# Fitting a minibinder to a Rhodobacterales oxidoreductase

How can a small protein cover exposed hydrophobic side chains while satisfying the charged groups among them? That is the problem posed by a patch of helices and loops on this target, a Rhodobacterales oxidoreductase probably involved in sulfite reduction.

Target sequence: MTQIVSDFGFSPLDKVINYEFYDKASETTKAIDLPSDADLKLFVGDLNQLKIIRIDFPSFADGRGFTLAKLVRIRGFKGHLRAKGHIISDQYAMARRSGFDDVEISQDLADRQPEAEWLFRSNWKEYNFQKRVGFNKMLAINL

Starting binder: SKMKKFKVETYTFELDKYGEVIKTTYEEEIVEVEDTPKFSEIVFKVIVKPIGNKLIFIMLEEIKN

Predicted structure:
Amino acid sequence: MTQIVSDFGFSPLDKVINYEFYDKASETTKAIDLPSDADLKLFVGDLNQLKIIRIDFPSFADGRGFTLAKLVRIRGFKGHLRAKGHIISDQYAMARRSGFDDVEISQDLADRQPEAEWLFRSNWKEYNFQKRVGFNKMLAINL
Amino acid sequence: SKMKKFKVETYTFELDKYGEVIKTTYEEEIVEVEDTPKFSEIVFKVIVKPIGNKLIFIMLEEIKN
């Protein structure tokens, strides 16, 4: 069963939401799907008429969805922001810090990374894997 | 010369030969750079760099002065 991951662990997907692809949305659309390469300039509707925006992650190595989520929040969206797809438990903190409220994962992923692994990583406000000095300075220079 | 500050959060995922994450590390640093065209338009950006057996996610967030 598809699981929704939040700071409180797994919840089964508790209702069917009919997501419209963002380029087909109308003035009455309440839920949209965004691909990871979405250009929000192409969305003609008012973001705050939406109740939920879902952003697709085609692989865990694709960081574009995190950037897109933050841009959605910067544009003033106050509704529910959901990540869907190939997000692993190690990325939960990153998703929350980017502005996602929760993460939708397949049953196959939930079976491989059980609830305890996600809860262990749900301390996203305090982060705490391990600190190292100096590495980020080199990366900032190379941007 | 105008300077720009970023909070830089780096998530490093070390992968085994099957592509599974075996270690995750986190680093953060505040970095100040010259406000060049490269940096001028960045408010928030996630950059992904594969290096060897590691996949590195770099989250840049502008800090307003």

All structures and outcomes here are computed predictions, so experiments might show something different.

## Round 1

What does K49M do on the binder's third strand?

Prediction: It is expected to hurt and is dropped. Lysine only grazes target Asn142, whereas methionine rests against it and Met138. However, the binder shifts and loses several second-strand contacts, which may outweigh that gain.

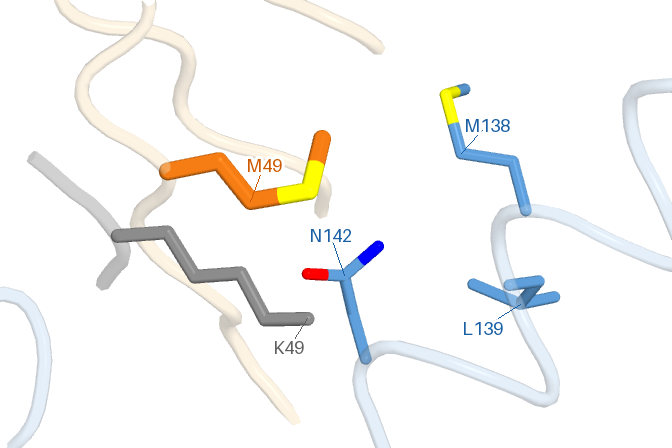
K49M near target Met138 and Asn142, with the old side chain gray, the new one orange and target residues blue. Only one of the repeated predictions is pictured each time, with dashes for its possible hydrogen bonds; only those that persist from model to model count as bonds in the text.

## Round 2

How does Y26V fare on the second strand?

Prediction: It is about neutral in silico, so tyrosine stays. Valine trades a hydrogen bond to target Arg97 and packing against Phe129 for contact with Tyr127, apparently an even exchange.

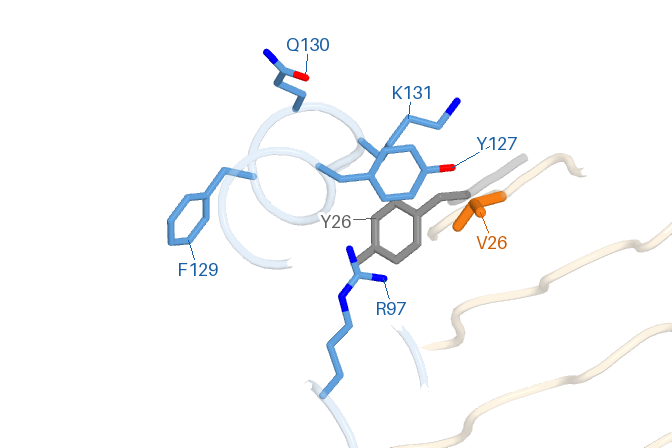
Y26V beside target Arg97, Tyr127 and Phe129.

## Round 3

What follows from K45H on the third strand?

Prediction: Predicted binding is weaker, and lysine remains. Both side chains merely brush target Thr67, so the contacts offer little explanation.

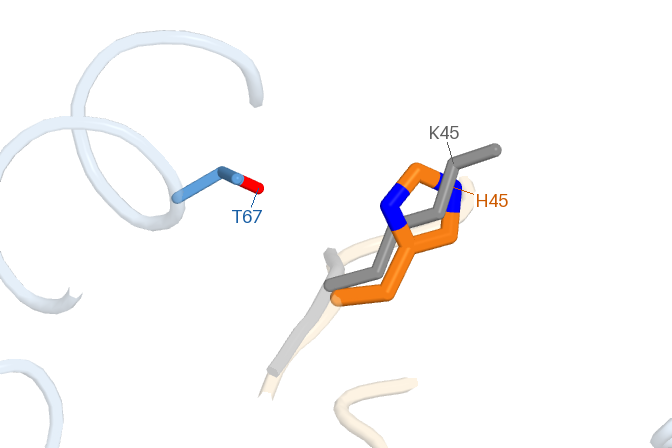
K45H near target Thr67.

## Round 4

What if Y26R joins V43L in a loop and L60E on the fourth strand?

Prediction: The trio underperforms in silico and is discarded. Beforehand, binder Tyr26 engages target Arg97 and Phe129, while the other two positions make little contact. The variant cannot be placed reliably, leaving the cause unresolved.

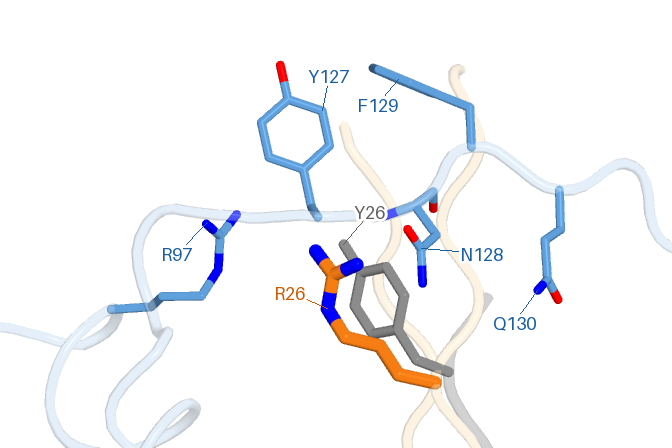
Y26R with target Arg97, Tyr127 and Phe129.

## Round 5

How do F44V, F57K and I58R, on the third and fourth strands, act together?

Prediction: They are predicted to be strongly deleterious, and none is kept. Binder Phe44 originally lies against target Thr67 and Lys70, and binder Phe57 against target Ala61, Phe66 and Met94; position 58 has no steady partner. No dependable pose emerges. Losing two rings and bringing charge to a hydrophobic patch are plausible, inseparable causes.

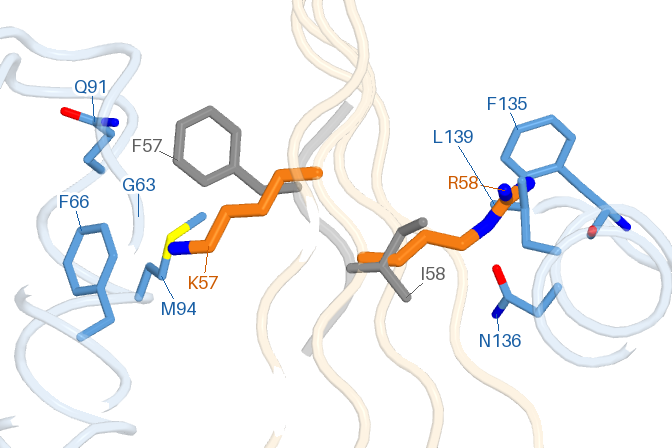
F57K and I58R laid onto the earlier pose, with target Phe66, Met94 and Phe135.

## Round 6

What happens with Y26A on the second strand?

Prediction: Predicted binding is stronger, making this the best design so far. Alanine gives up the hydrogen bond to target Arg97 but touches Tyr127 and Phe129, and its backbone hydrogen-bonds to that of target Gln130. A methyl group may permit a closer approach than tyrosine or branched valine does.

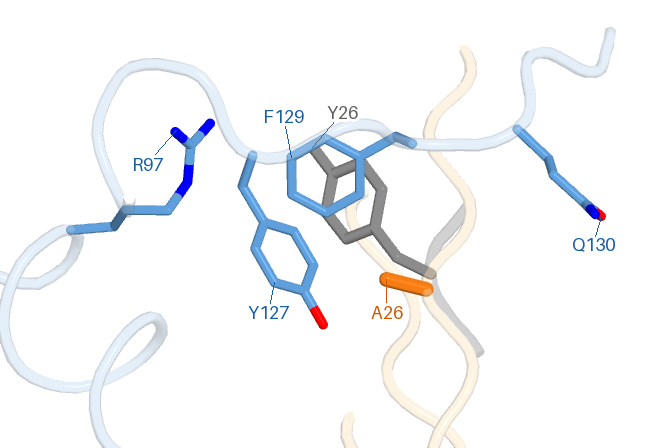
Y26A beside target Tyr127, Phe129 and Gln130.

## Round 7

With Y26A carried forward, what comes of Y11F, E34S and K45E across the first three strands?

Prediction: The set is expected to hurt and is rejected. Without its hydroxyl, binder residue 11 retains target Met94 but loses Tyr127 and Phe129. Positions 34 and 45 still make little or no contact, although their changed charges could also matter.

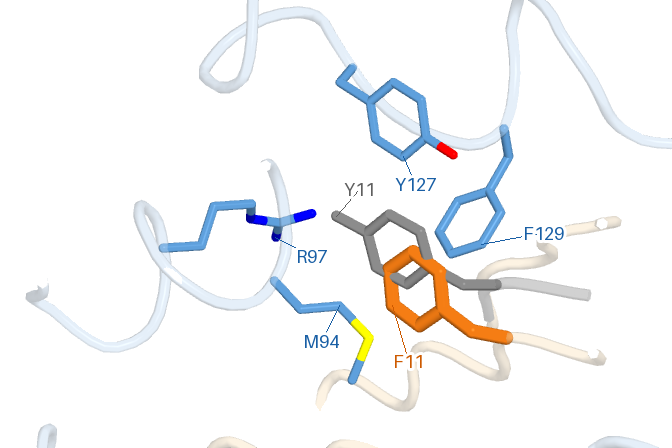
Y11F with target Met94, Tyr127 and Phe129.

## Round 8

How does K45Y compare with the best design so far?

Prediction: It underperforms in silico, so lysine stays. Where lysine skims target Thr67, tyrosine reaches Leu143. That added packing leaves the decline unexplained.

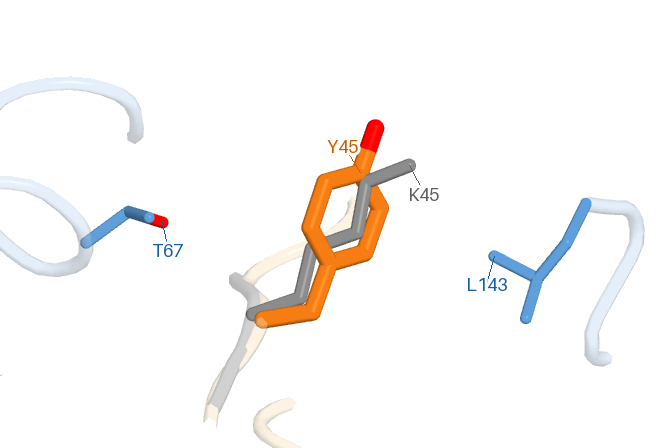
K45Y with target Thr67 and Leu143.

## Round 9

What does reversing a loop charge with K38E do?

Prediction: Expected binding is about unchanged, and the mutation is left out. Glutamate still touches target Leu143 but loses lysine's hydrogen bond to its backbone. New contacts elsewhere, including a salt bridge from binder Glu29 to target Arg132, may compensate.

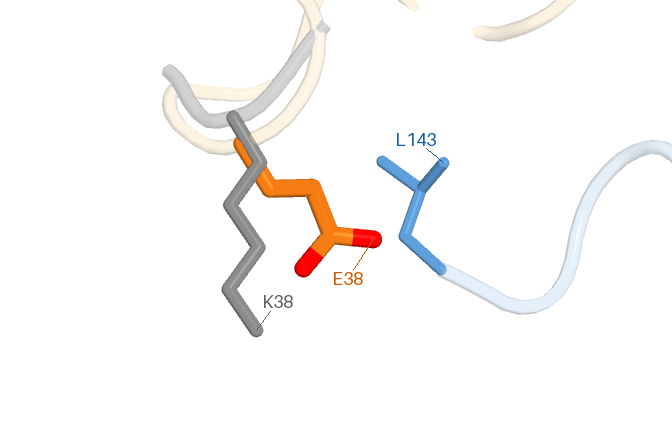
K38E beside target Leu143.

## Round 10

What about enlarging a first-strand ring with Y11W?

Prediction: The mutation is predicted to be neutral and is not adopted here. Tryptophan preserves tyrosine's contacts with target Met94, Tyr127 and Phe129 and adds Ala93, suggesting room for the larger ring without a clear reward.

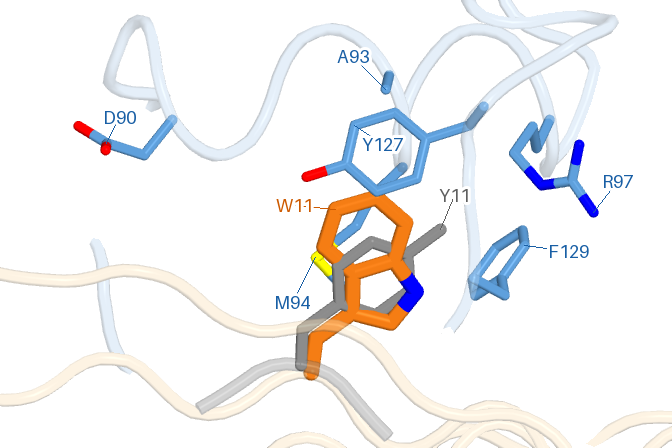
Y11W among target Ala93, Met94, Tyr127 and Phe129.

## Round 11

And what about enlarging a fourth-strand ring with F57W?

Prediction: Predicted binding is far weaker, so phenylalanine remains. It nestles against target Ala61, Gly63, Phe66 and Met94, whereas the tryptophan variant finds no convincing placement. This space probably cannot accommodate the bulkier ring.

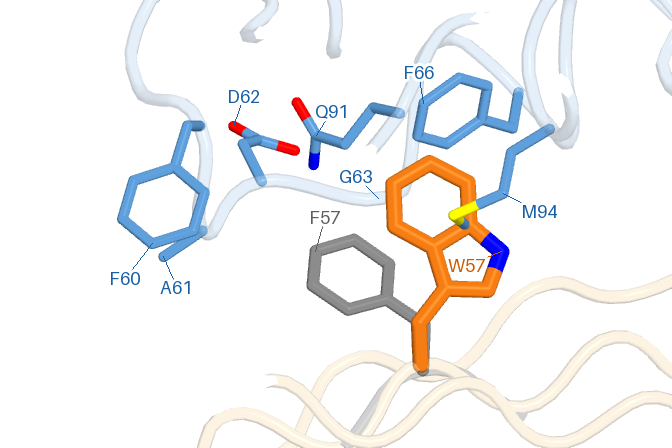
F57W laid onto the earlier pose, with target Ala61, Gly63, Phe66 and Met94.

## Round 12

How does E29F fare on the second strand?

Prediction: It outperforms the best design so far in silico and is carried forward. Glutamate contacts target Arg132 and forms a salt bridge with Lys137, while phenylalanine has no steady partner. The benefit may be indirect: binder Glu28 gains contact with target Lys131, and binder Lys49 hydrogen-bonds to the backbone of target Asn142.

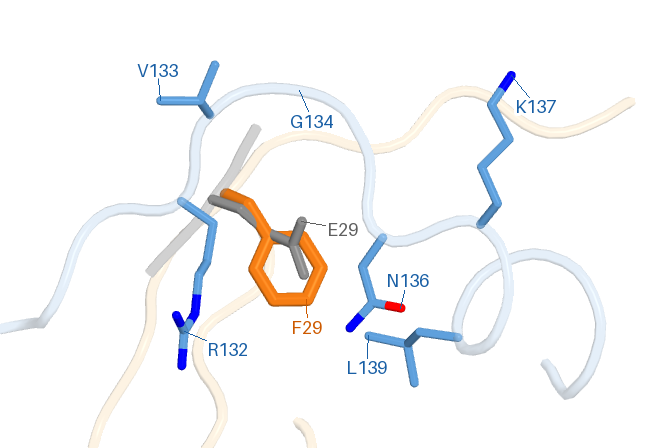
E29F near target Arg132 and Lys137.

## Round 13

What results from E9D, Y11W and E28H on the first two strands?

Prediction: Together they are predicted to be deleterious and are dropped. Aspartate preserves the salt bridge to target Arg97, but residue 11 retains only target Met94. Binder residues 26 and 28 both lose their backbone hydrogen bonds with target Gln130, possibly loosening the second strand's hold.

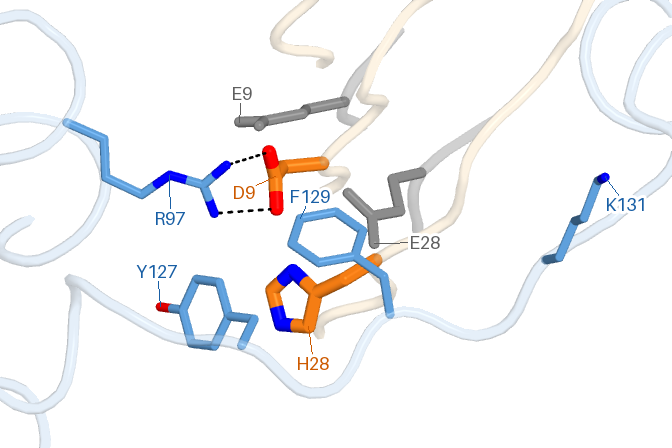
E28H and E9D with target Arg97, Tyr127, Phe129 and Lys131.

## Round 14

What does E28H do alone?

Prediction: It is expected to hurt, so glutamate stays. Glutamate lies against target Phe129 and Lys131 and pairs with the Gln130 backbone. Histidine holds none of these, and binder Ala26 loses its backbone bond too. This mutation could therefore account for the previous round's decline.

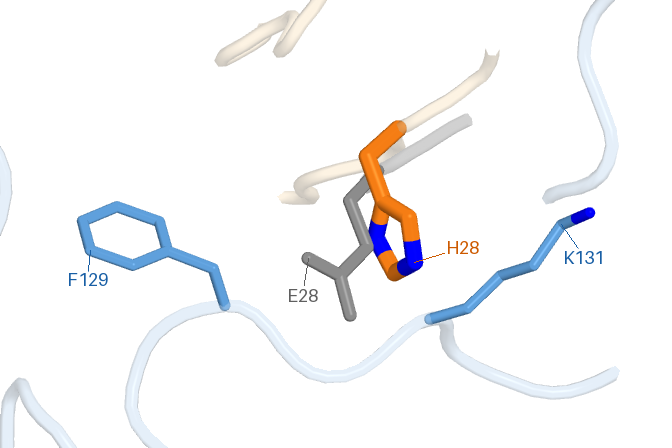
E28H beside target Phe129 and Lys131.

## Round 15

What if Y11W accompanies F39Y in a loop and F44Y on the third strand?

Prediction: Modelled binding is stronger, and all three are kept. Tryptophan adds contact with target Ala93. The tyrosines preserve their predecessors' target partners, Leu143 for position 39 and Thr67 and Lys70 for position 44. Elsewhere, binder Met59 gains target Phe66. Y11W alone is neutral in an earlier design, and no single mutation can be credited.

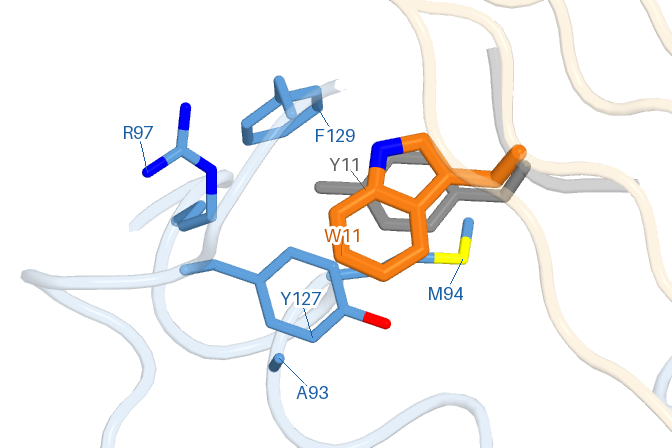
Y11W with target Ala93, Met94, Tyr127 and Phe129.

## Round 16

How do W11M, Y39W and Y44Q fare at those same positions?

Prediction: They underperform severely in silico and are discarded. Residue 11 leaves its hydrophobic partners for target Asp90 and Gln91, residue 44 moves to target Ile74, and residue 39 adds target Met138. The binder shifts, and its Ala26 loses the backbone bond. Removing two aromatic supports may be responsible, though the mutations are not tested separately.

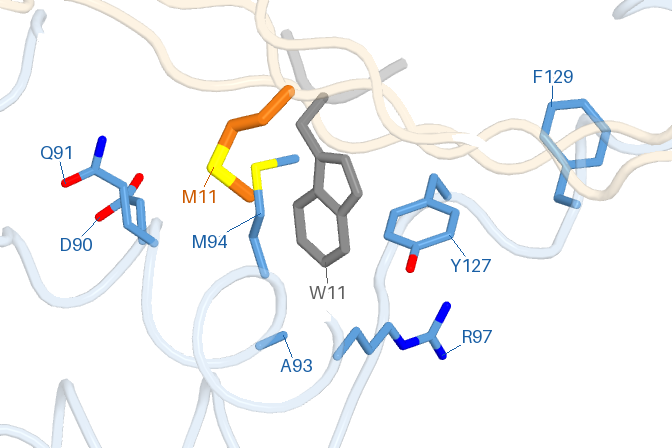
W11M with target Asp90, Gln91, Met94 and Phe129.

## The resulting design

The overall best comes from round 15 and carries Y11W, Y26A, E29F, F39Y and F44Y. Its predicted binding is far stronger than the starting design's, with a confidently modelled interface.

Final binder: SKMKKFKVETWTFELDKYGEVIKTTAEEFIVEVEDTPKYSEIVYKVIVKPIGNKLIFIMLEEIKN

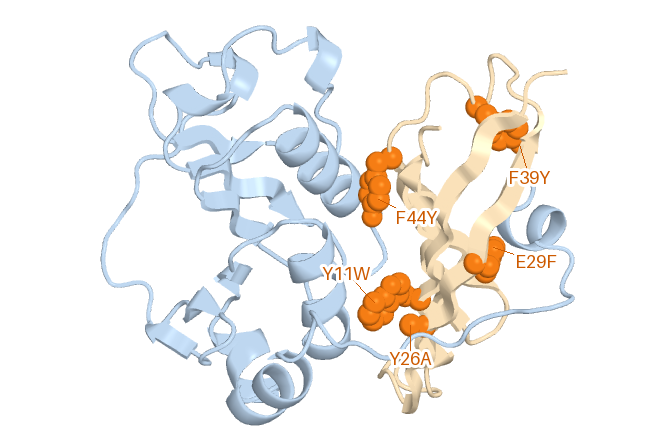
The final complex, with the target pale blue, the binder pale orange and side chains that differ from the start as orange spheres.

## What this target wants

The predictions favor aromatic side chains sized to the patch around target Phe66 and Met94: phenylalanine at binder position 57, and tyrosine or tryptophan at 11. The favored designs also keep a ring at binder position 44 against target Thr67 and Lys70, and a salt bridge from binder Glu9 to target Arg97.

Along the second strand, the predictions favor binder Ala26 and Glu28, whose backbones pair with target Gln130. They also prefer binder Phe29 and Lys45, for less evident reasons.

Changes to avoid include tryptophan at 57, histidine at 28, methionine at 49, and combinations that strip away interface rings. Extra packing alone is an unreliable guide, so the modelled preference is for side chains that fit while preserving the pose and its backbone hydrogen bonds.